The starting design is an 85-residue minibinder that lays its second helix across an epoxide hydrolase from Streptomyces.

Target sequence: MQDEQKRKEIVAEYFRKVNEGDVDAIVEMFTENATIEDPVGKDVREGRAAQREYFNSNVTAEVTIEPGHLSAGQDGKSVAVALAAEMTNILDPNRTRVKINAVDVFTLTPEGKIDSMRVFWGMTDIGV

Starting binder sequence: NKENKGEQEKVFKKVLKKIKEAIEMLEELVKKSPGNTGSAQTAINSLEILYVVVKKLYERGKLSLEDLKKYDREMEEILEEIKKL

In silico complex, binder last:
């Protein structure tokens, strides 16, 4: 399980890069065909173009993320983390800031790239 | 208070109905465009959040009739934009 601490360090760096808003740096952490499912149960984004669009929308909404404790899976690839995200709703004419409590589940390749990210939240997890 | 609570409730319900209609129209576009349609999904996510925000603020008495009419006008514009897609 030596990979567990390395997996957590990679995911922690992901959150730092998201909070810095550097879309190019974020996307480099993902494989070219990596999937993003946000929220889980909606359309799955796949591929580099979709990754860039997803993270560009986060920058536009001024997303910031406060991750909690990072937990490793015993499958050699997974990390799960509960988090609080804050953002501006870009379709809201009052630009209300909202908070979403979510759980992220990542899988990483052996080379330490993210190949999937699933983000769990529903309507009951939105705060204003 | 001089505000018309009946009119506020009518506009509030109209706003929520328009948000739901916009989400449904965008969900149909996602189905018709195979593959990842990220900007449509981003809009759906934003509209779902907006629905919750408007509902919560209204229930807490934090939206005036003027606020609700502003939401109603903005939602009408959004619906017209979606229809052009």
């Amino acid at each position: 399980m030596q990979d567990e601490q390395k997996r957590k360090e990679i995911v922690a760096e992901y959150f730092r890069k998201v909070n810095e808003g550097d879309v190019d740096a974020i996307v480099e952490m993902f494989t070219e065909n990596a999937t993003i499912e946000d929220p889980v149960g909606k359309d799955v984004r796949e591929g580099r173009a979709a990754q860039r669009e997803y993270f560009n929308s986060n920058v536009t909404a001024e997303v910031t993320i406060e991750p909690g404790h990072l937990s490793a899976g015993q499958d050699g690839k997974s990390v799960a983390v509960a988090l609080a995200a804050e953002m501006t709703n870009i379709l809201d004419p009052n630009r209300t800031r909202v908070k979403i409590n979510a759980v992220d589940v990542f899988t990483l390749t052996p080379e330490g790239k993210i190949d999937s990210m699933r983000v769990f939240w529903g309507m009951t997890d939105i705060g204003v | 208070n001089k505000e018309n609570k009946g009119e506020q409730e009518k506009v509030f319900k109209k706003v929520l109905k328009k948000i739901k209609e916009a989400i449904e129209m965008l969900e149909e576009l996602v189905k018709k465009s195979p593959g990842n349609t990220g900007s449509a999904q981003t809009a759906i996510n934003s509209l779902e959040i907006l629905y919750v925000v408007v509902k919560k603020l209204y229930e807490r008495g934090k939206l005036s009739l003027e606020d609700l009419k502003k939401y109603d006008r903005e939602m009408e514009e959004i619906l017209e934009e979606i229809k052009k897609l």

All structures and effects on binding described here are computed, and none has been checked by experiment.

In the middle of helix 2, binder I49, V52 and V53 meet a largely hydrophobic target surface that includes V98, I100, W121, M123, I126 and V128. Polar residues toward both ends of that helix form hydrogen bonds. On the flanks, helix 1 reaches target K42 and D43, while helix 3 rests against the target loop from D92 to N94. Each candidate is compared with the working design, the best one so far.

## Candidate 1: S46N

Changing S to N at position 46, in helix 2, is predicted to strengthen binding. Both residues make a backbone hydrogen bond with target N89 and lie against target L91, so the local contacts do not explain the gain. A small adjustment of the helix may contribute: binder T42 replaces S39 in bonding to target E53, and binder I49 reaches target N89. This becomes the working design.

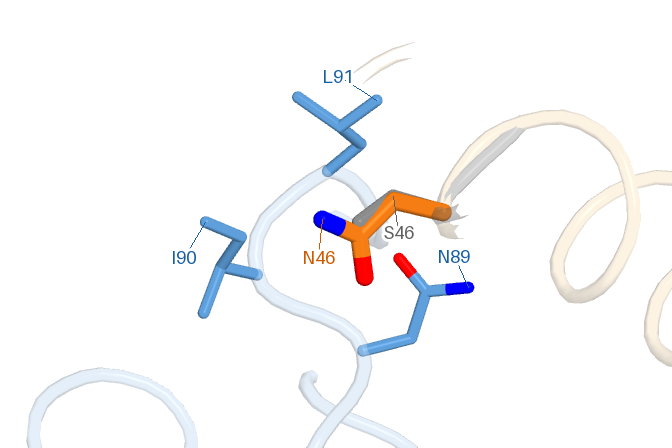
S46N, with the old side chain in gray, the new one in orange, and target N89, I90 and L91 in blue. Only one of the repeated predictions is pictured each time, with dashes for its possible hydrogen bonds; the text counts only contacts that most of the models share.

## Candidate 2: Q41M

The mutation of Q to M at position 41, in helix 2, is predicted to weaken binding. Methionine lies beside target D43 and R45 but cannot reproduce the glutamine's hydrogen bond to the D43 backbone. Binder V30 and T37 also lose touch with target D43, suggesting that the amide helps hold this loop close. Q41 stays.

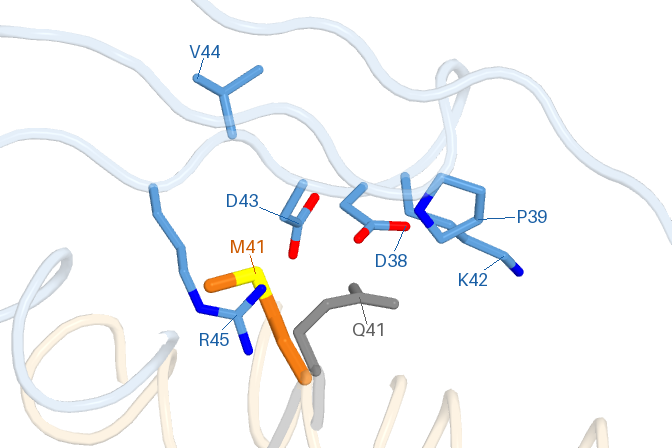
Q41M beside target K42, D43 and R45.

## Candidate 3: K70V

Predicted binding is about the same after changing K to V at position 70, in helix 3. Valine preserves the contact with target P93 and gives up a hydrogen bond to target N94, which apparently adds little. The working design keeps K70.

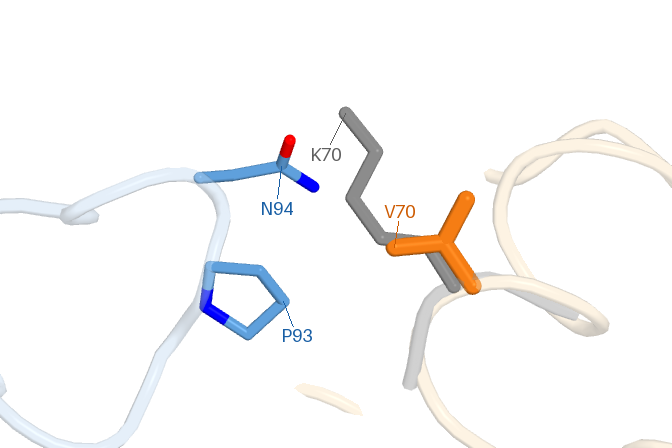
K70V with target P93 and N94.

## Candidate 4: E48M and L57K

Two helix 2 mutations, E to M at position 48 and L to K at position 57, are together predicted to strengthen binding. Position 48 loses a salt bridge with target K42, but methionine keeps the contact with target M123 and adds P39 and W121, nonpolar neighbors suited to its flexible, hydrophobic chain. Position 57 trades contact with target V128 for a hydrogen bond to target T96. Either exchange could account for the gain, and both are carried forward.

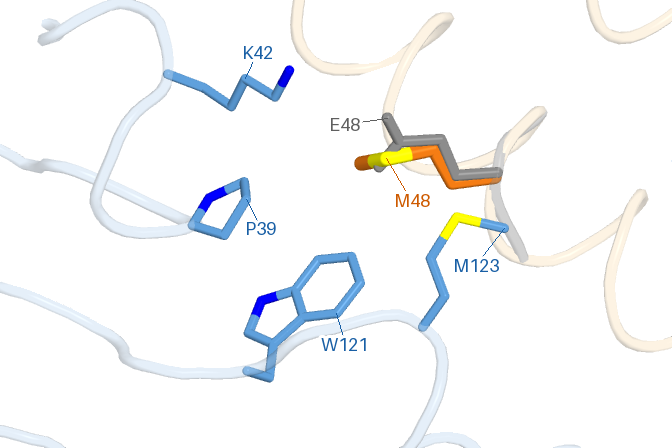
E48M among target P39, K42, W121 and M123.

## Candidate 5: V52F

Changing V to F at position 52, in helix 2, is predicted to weaken binding greatly. Valine fits against target M123 and I126, whereas phenylalanine meets I126 and V128. Binder K56 and R60 lose their hydrogen bonds to the target backbone at I126 and V128. The bulky ring probably disrupts the fit of the target's C-terminal segment against the helix, and V52 is retained.

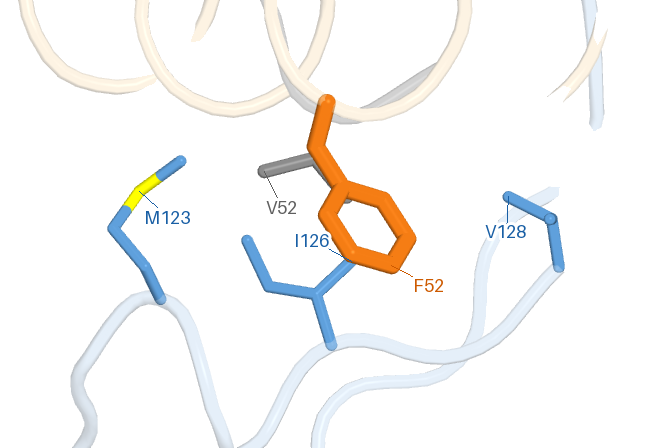
V52F near target M123, I126 and V128.

## Candidate 6: N36D

The mutation of N to D at position 36 leaves predicted binding essentially unchanged. Neither residue makes a lasting target contact from this binder loop, so the added charge has no evident partner. The mutation is not kept.

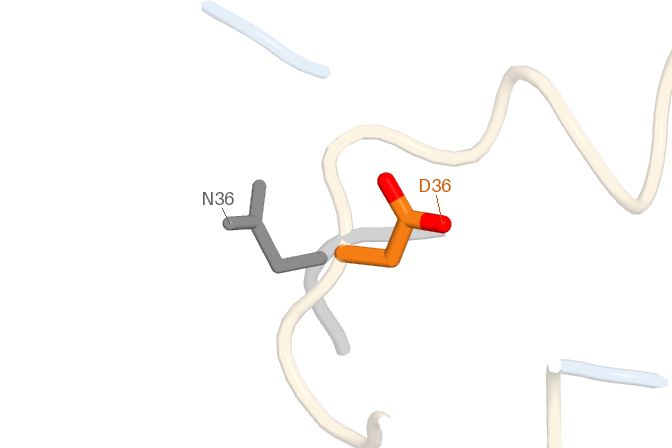
N36D, with no target residue near enough to be drawn.

## Candidate 7: I49K

Changing I to K at position 49, in the middle of helix 2, has little predicted effect on binding. Isoleucine touches target N89, V98, I100 and I126, while lysine touches target M87 and I100. Its long hydrocarbon stem may partly stand in for isoleucine. Nearby, binder N46 loses its backbone hydrogen bond with target N89, and binder L50 gains contact with that residue. I49 remains.

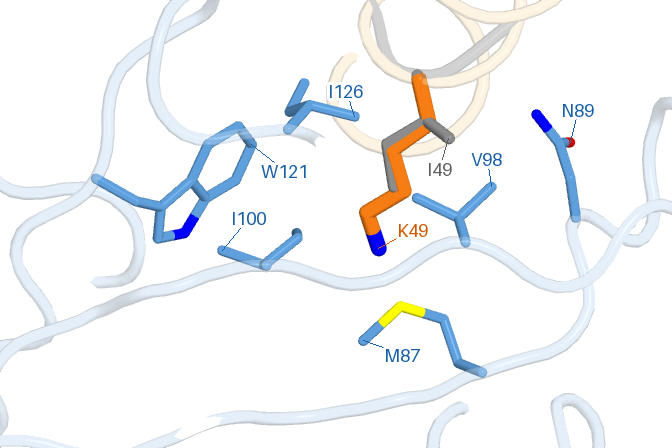
I49K facing target M87, N89, V98, I100 and I126.

## Candidate 8: K56I

With K to I at position 56, in helix 2, predicted binding holds steady. The hydrogen bond to the backbone of target I126 disappears, but isoleucine still rests against target V128. That bond therefore seems dispensable on its own. The working design retains K56.

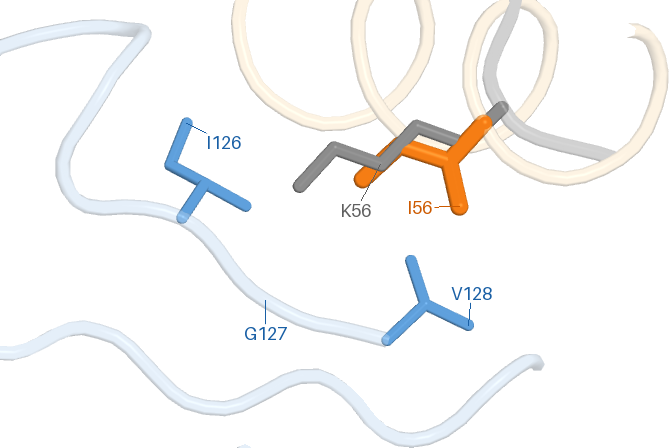
K56I alongside target I126, G127 and V128.

## Candidate 9: K57S and I78W

Combining K to S at position 57, in helix 2, with I to W at position 78, in helix 3, is predicted to weaken binding. The short serine loses the hydrogen bond to target T96 and finds no other stable partner. Tryptophan leans on target L91, which isoleucine only grazes. The cost could come from the lost bond, the added bulk or both, and neither mutation is kept.

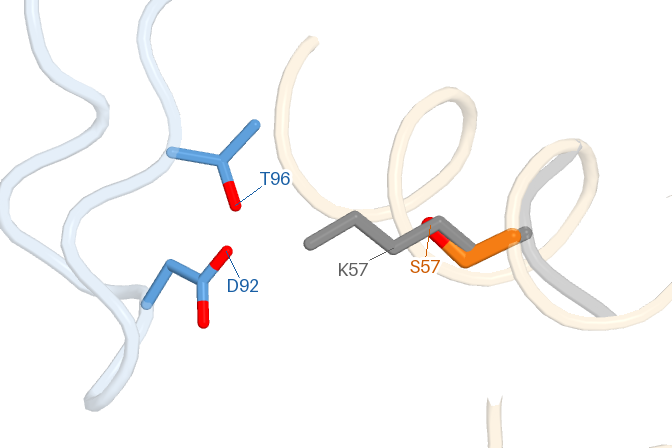
K57S with target D92 and T96.

## Candidate 10: I49H

Changing I to H at position 49 is predicted to leave binding about level. Histidine preserves the contacts with target V98, I100 and I126 and exchanges target N89 for W121. Together with the lysine result, this suggests that the site accepts varied side chains able to cover part of the hydrophobic surface. I49 again stays.

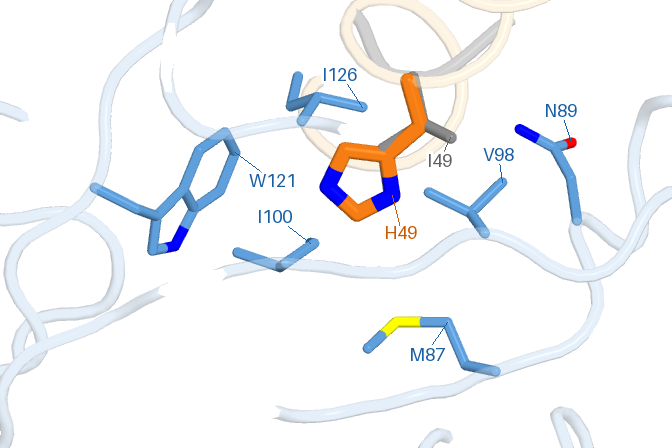
I49H among target V98, I100, W121 and I126.

## Candidate 11: N45V and N46M

Mutating N to V at position 45 and N to M at position 46, both in helix 2, is predicted to weaken binding. Valine stays against target W121 but loses the hydrogen bond to the target D38 backbone. Methionine retains the contacts of position 46 and adds target M87. Binder T37 and Q41 also lose hydrogen bonds to target D43. The missing polar contacts are a plausible cause, although the two mutations are not separated. Both asparagines remain.

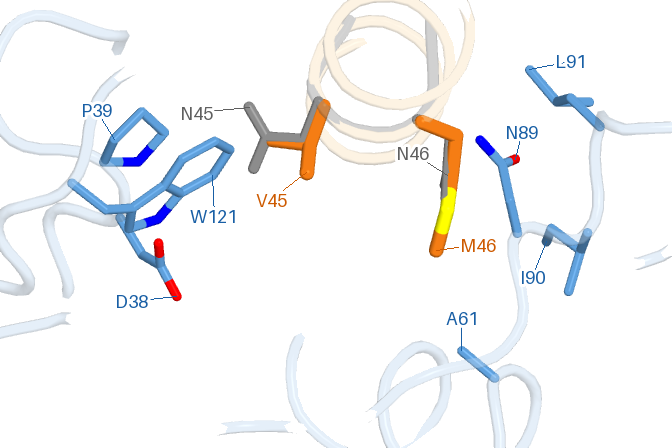
N45V and N46M with target D38, N89, I90, L91 and W121.

## Candidate 12: Y71K

The mutation of Y to K at position 71, in helix 3, is predicted to weaken binding. Tyrosine lies against target D92 and P93 and hydrogen bonds to D92 and N94, whereas lysine bonds only to the target L91 backbone. Neighboring contacts rearrange, and a new salt bridge between binder K57 and target D92 does not make up the difference. A ring bearing a hydroxyl seems to suit this loop, and Y71 is kept.

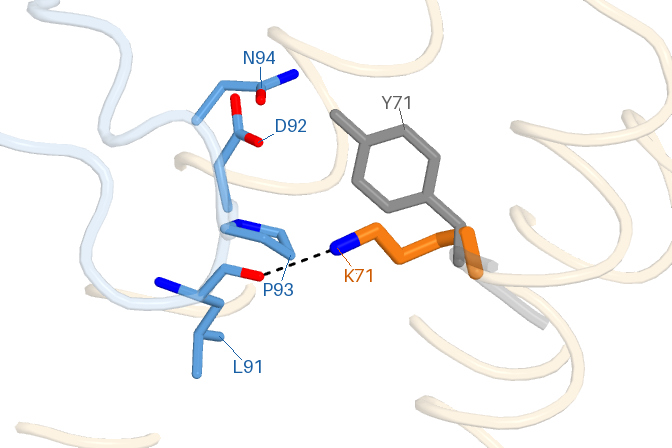
Y71K beside target L91, D92, P93 and N94.

## Candidate 13: S39A

Little change in binding is predicted for S to A at position 39, early in helix 2. Both residues only brush target E53, so the serine hydroxyl appears to contribute little. The working design is unchanged.

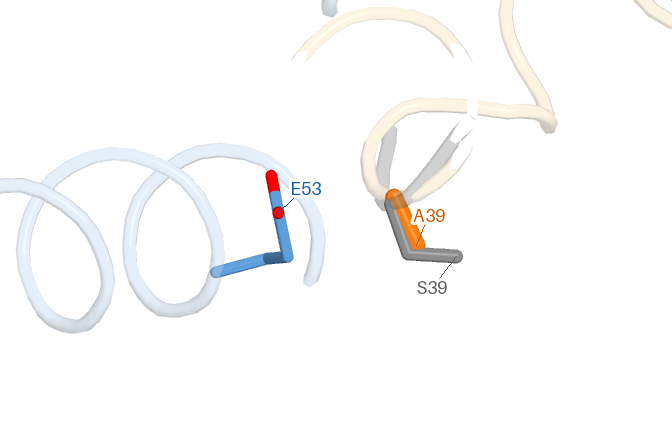
S39A near target E53.

## Candidate 14: V53I

Changing V to I at position 53, in helix 2, is predicted to strengthen binding. The side chain stays against target T96, leaves V128, and reaches N89 and V98, while binder I49 gives up its contact with target N89. One extra carbon probably fills this part of the interface better while keeping a branched, nonpolar shape. I53 joins the working design.

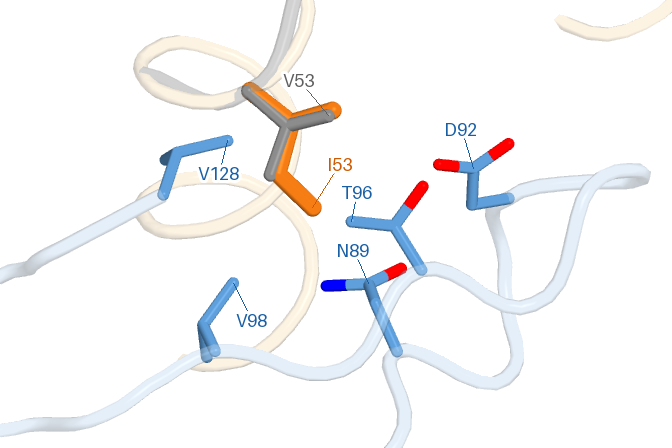
V53I among target N89, T96, V98 and V128.

## Candidate 15: R60L

Predicted binding barely moves with R to L at position 60, late in helix 2. Arginine hydrogen bonds to the backbone of target V128, while leucine makes no persistent target contact. This peripheral bond seems to be worth little by itself. R60 is retained.

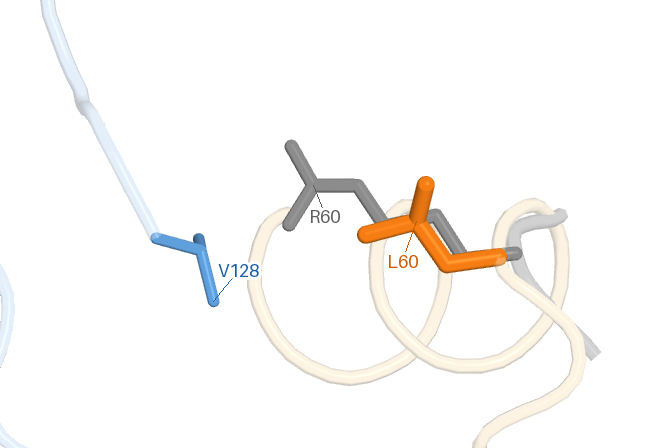
R60L with target V128.

## Candidate 16: Y71K with I53 present

Changing Y to K at position 71, now in the design carrying I53, is again predicted to weaken binding. This time lysine forms a salt bridge with target D92, but the ring's contacts with target D92 and P93 are gone, and binder K70 also leaves P93. Charge pairing apparently cannot replace the tyrosine's fit against the loop. Y71 stays.

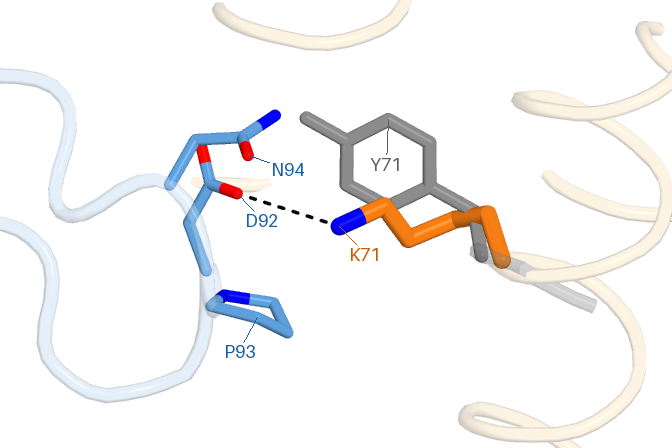
Y71K next to target D92, P93 and N94.

## The resulting design

The best design is candidate 14, which carries S46N, E48M, V53I and L57K. It is predicted to bind far more strongly than the starting design, and its interface is modeled with confidence.

Final binder sequence: NKENKGEQEKVFKKVLKKIKEAIEMLEELVKKSPGNTGSAQTAINNLMILYVIVKKKYERGKLSLEDLKKYDREMEEILEEIKKL

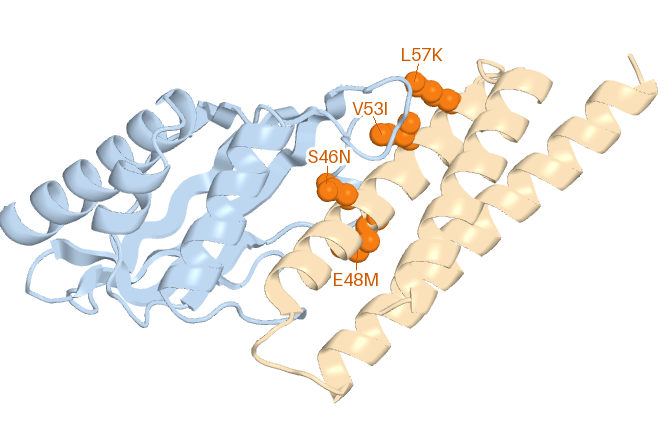
The final complex, with the target in pale blue, the binder in pale orange, and side chains that differ from the start as orange spheres.

## What the target wants from a binder

The predictions favor a helix with a closely fitted nonpolar center and polar contacts on either side. In the center, they favor a compact valine at binder position 52, against target M123 and I126, and isoleucine at 53, against target N89, T96 and V98. Methionine at 48, beside target P39, W121 and M123, and lysine at 57, bonded to target T96, are supported as a pair. Position 49 is central but tolerant, accepting lysine or histidine in place of isoleucine.

Earlier in the helix, the predictions favor amides: binder Q41 bonding to the target D43 backbone, binder N46 beside target N89 and L91, and, less certainly, binder N45 bonding to the target D38 backbone. On helix 3, they favor tyrosine at 71 against target D92 and P93. The single mutations tried at binder positions 36, 39, 56, 60 and 70 make little difference, even where a hydrogen bond is lost.

The predictions argue most strongly against a bulky ring at position 52. They also disfavor methionine at 41, lysine at 71, and the combinations of V45 with M46 and S57 with W78.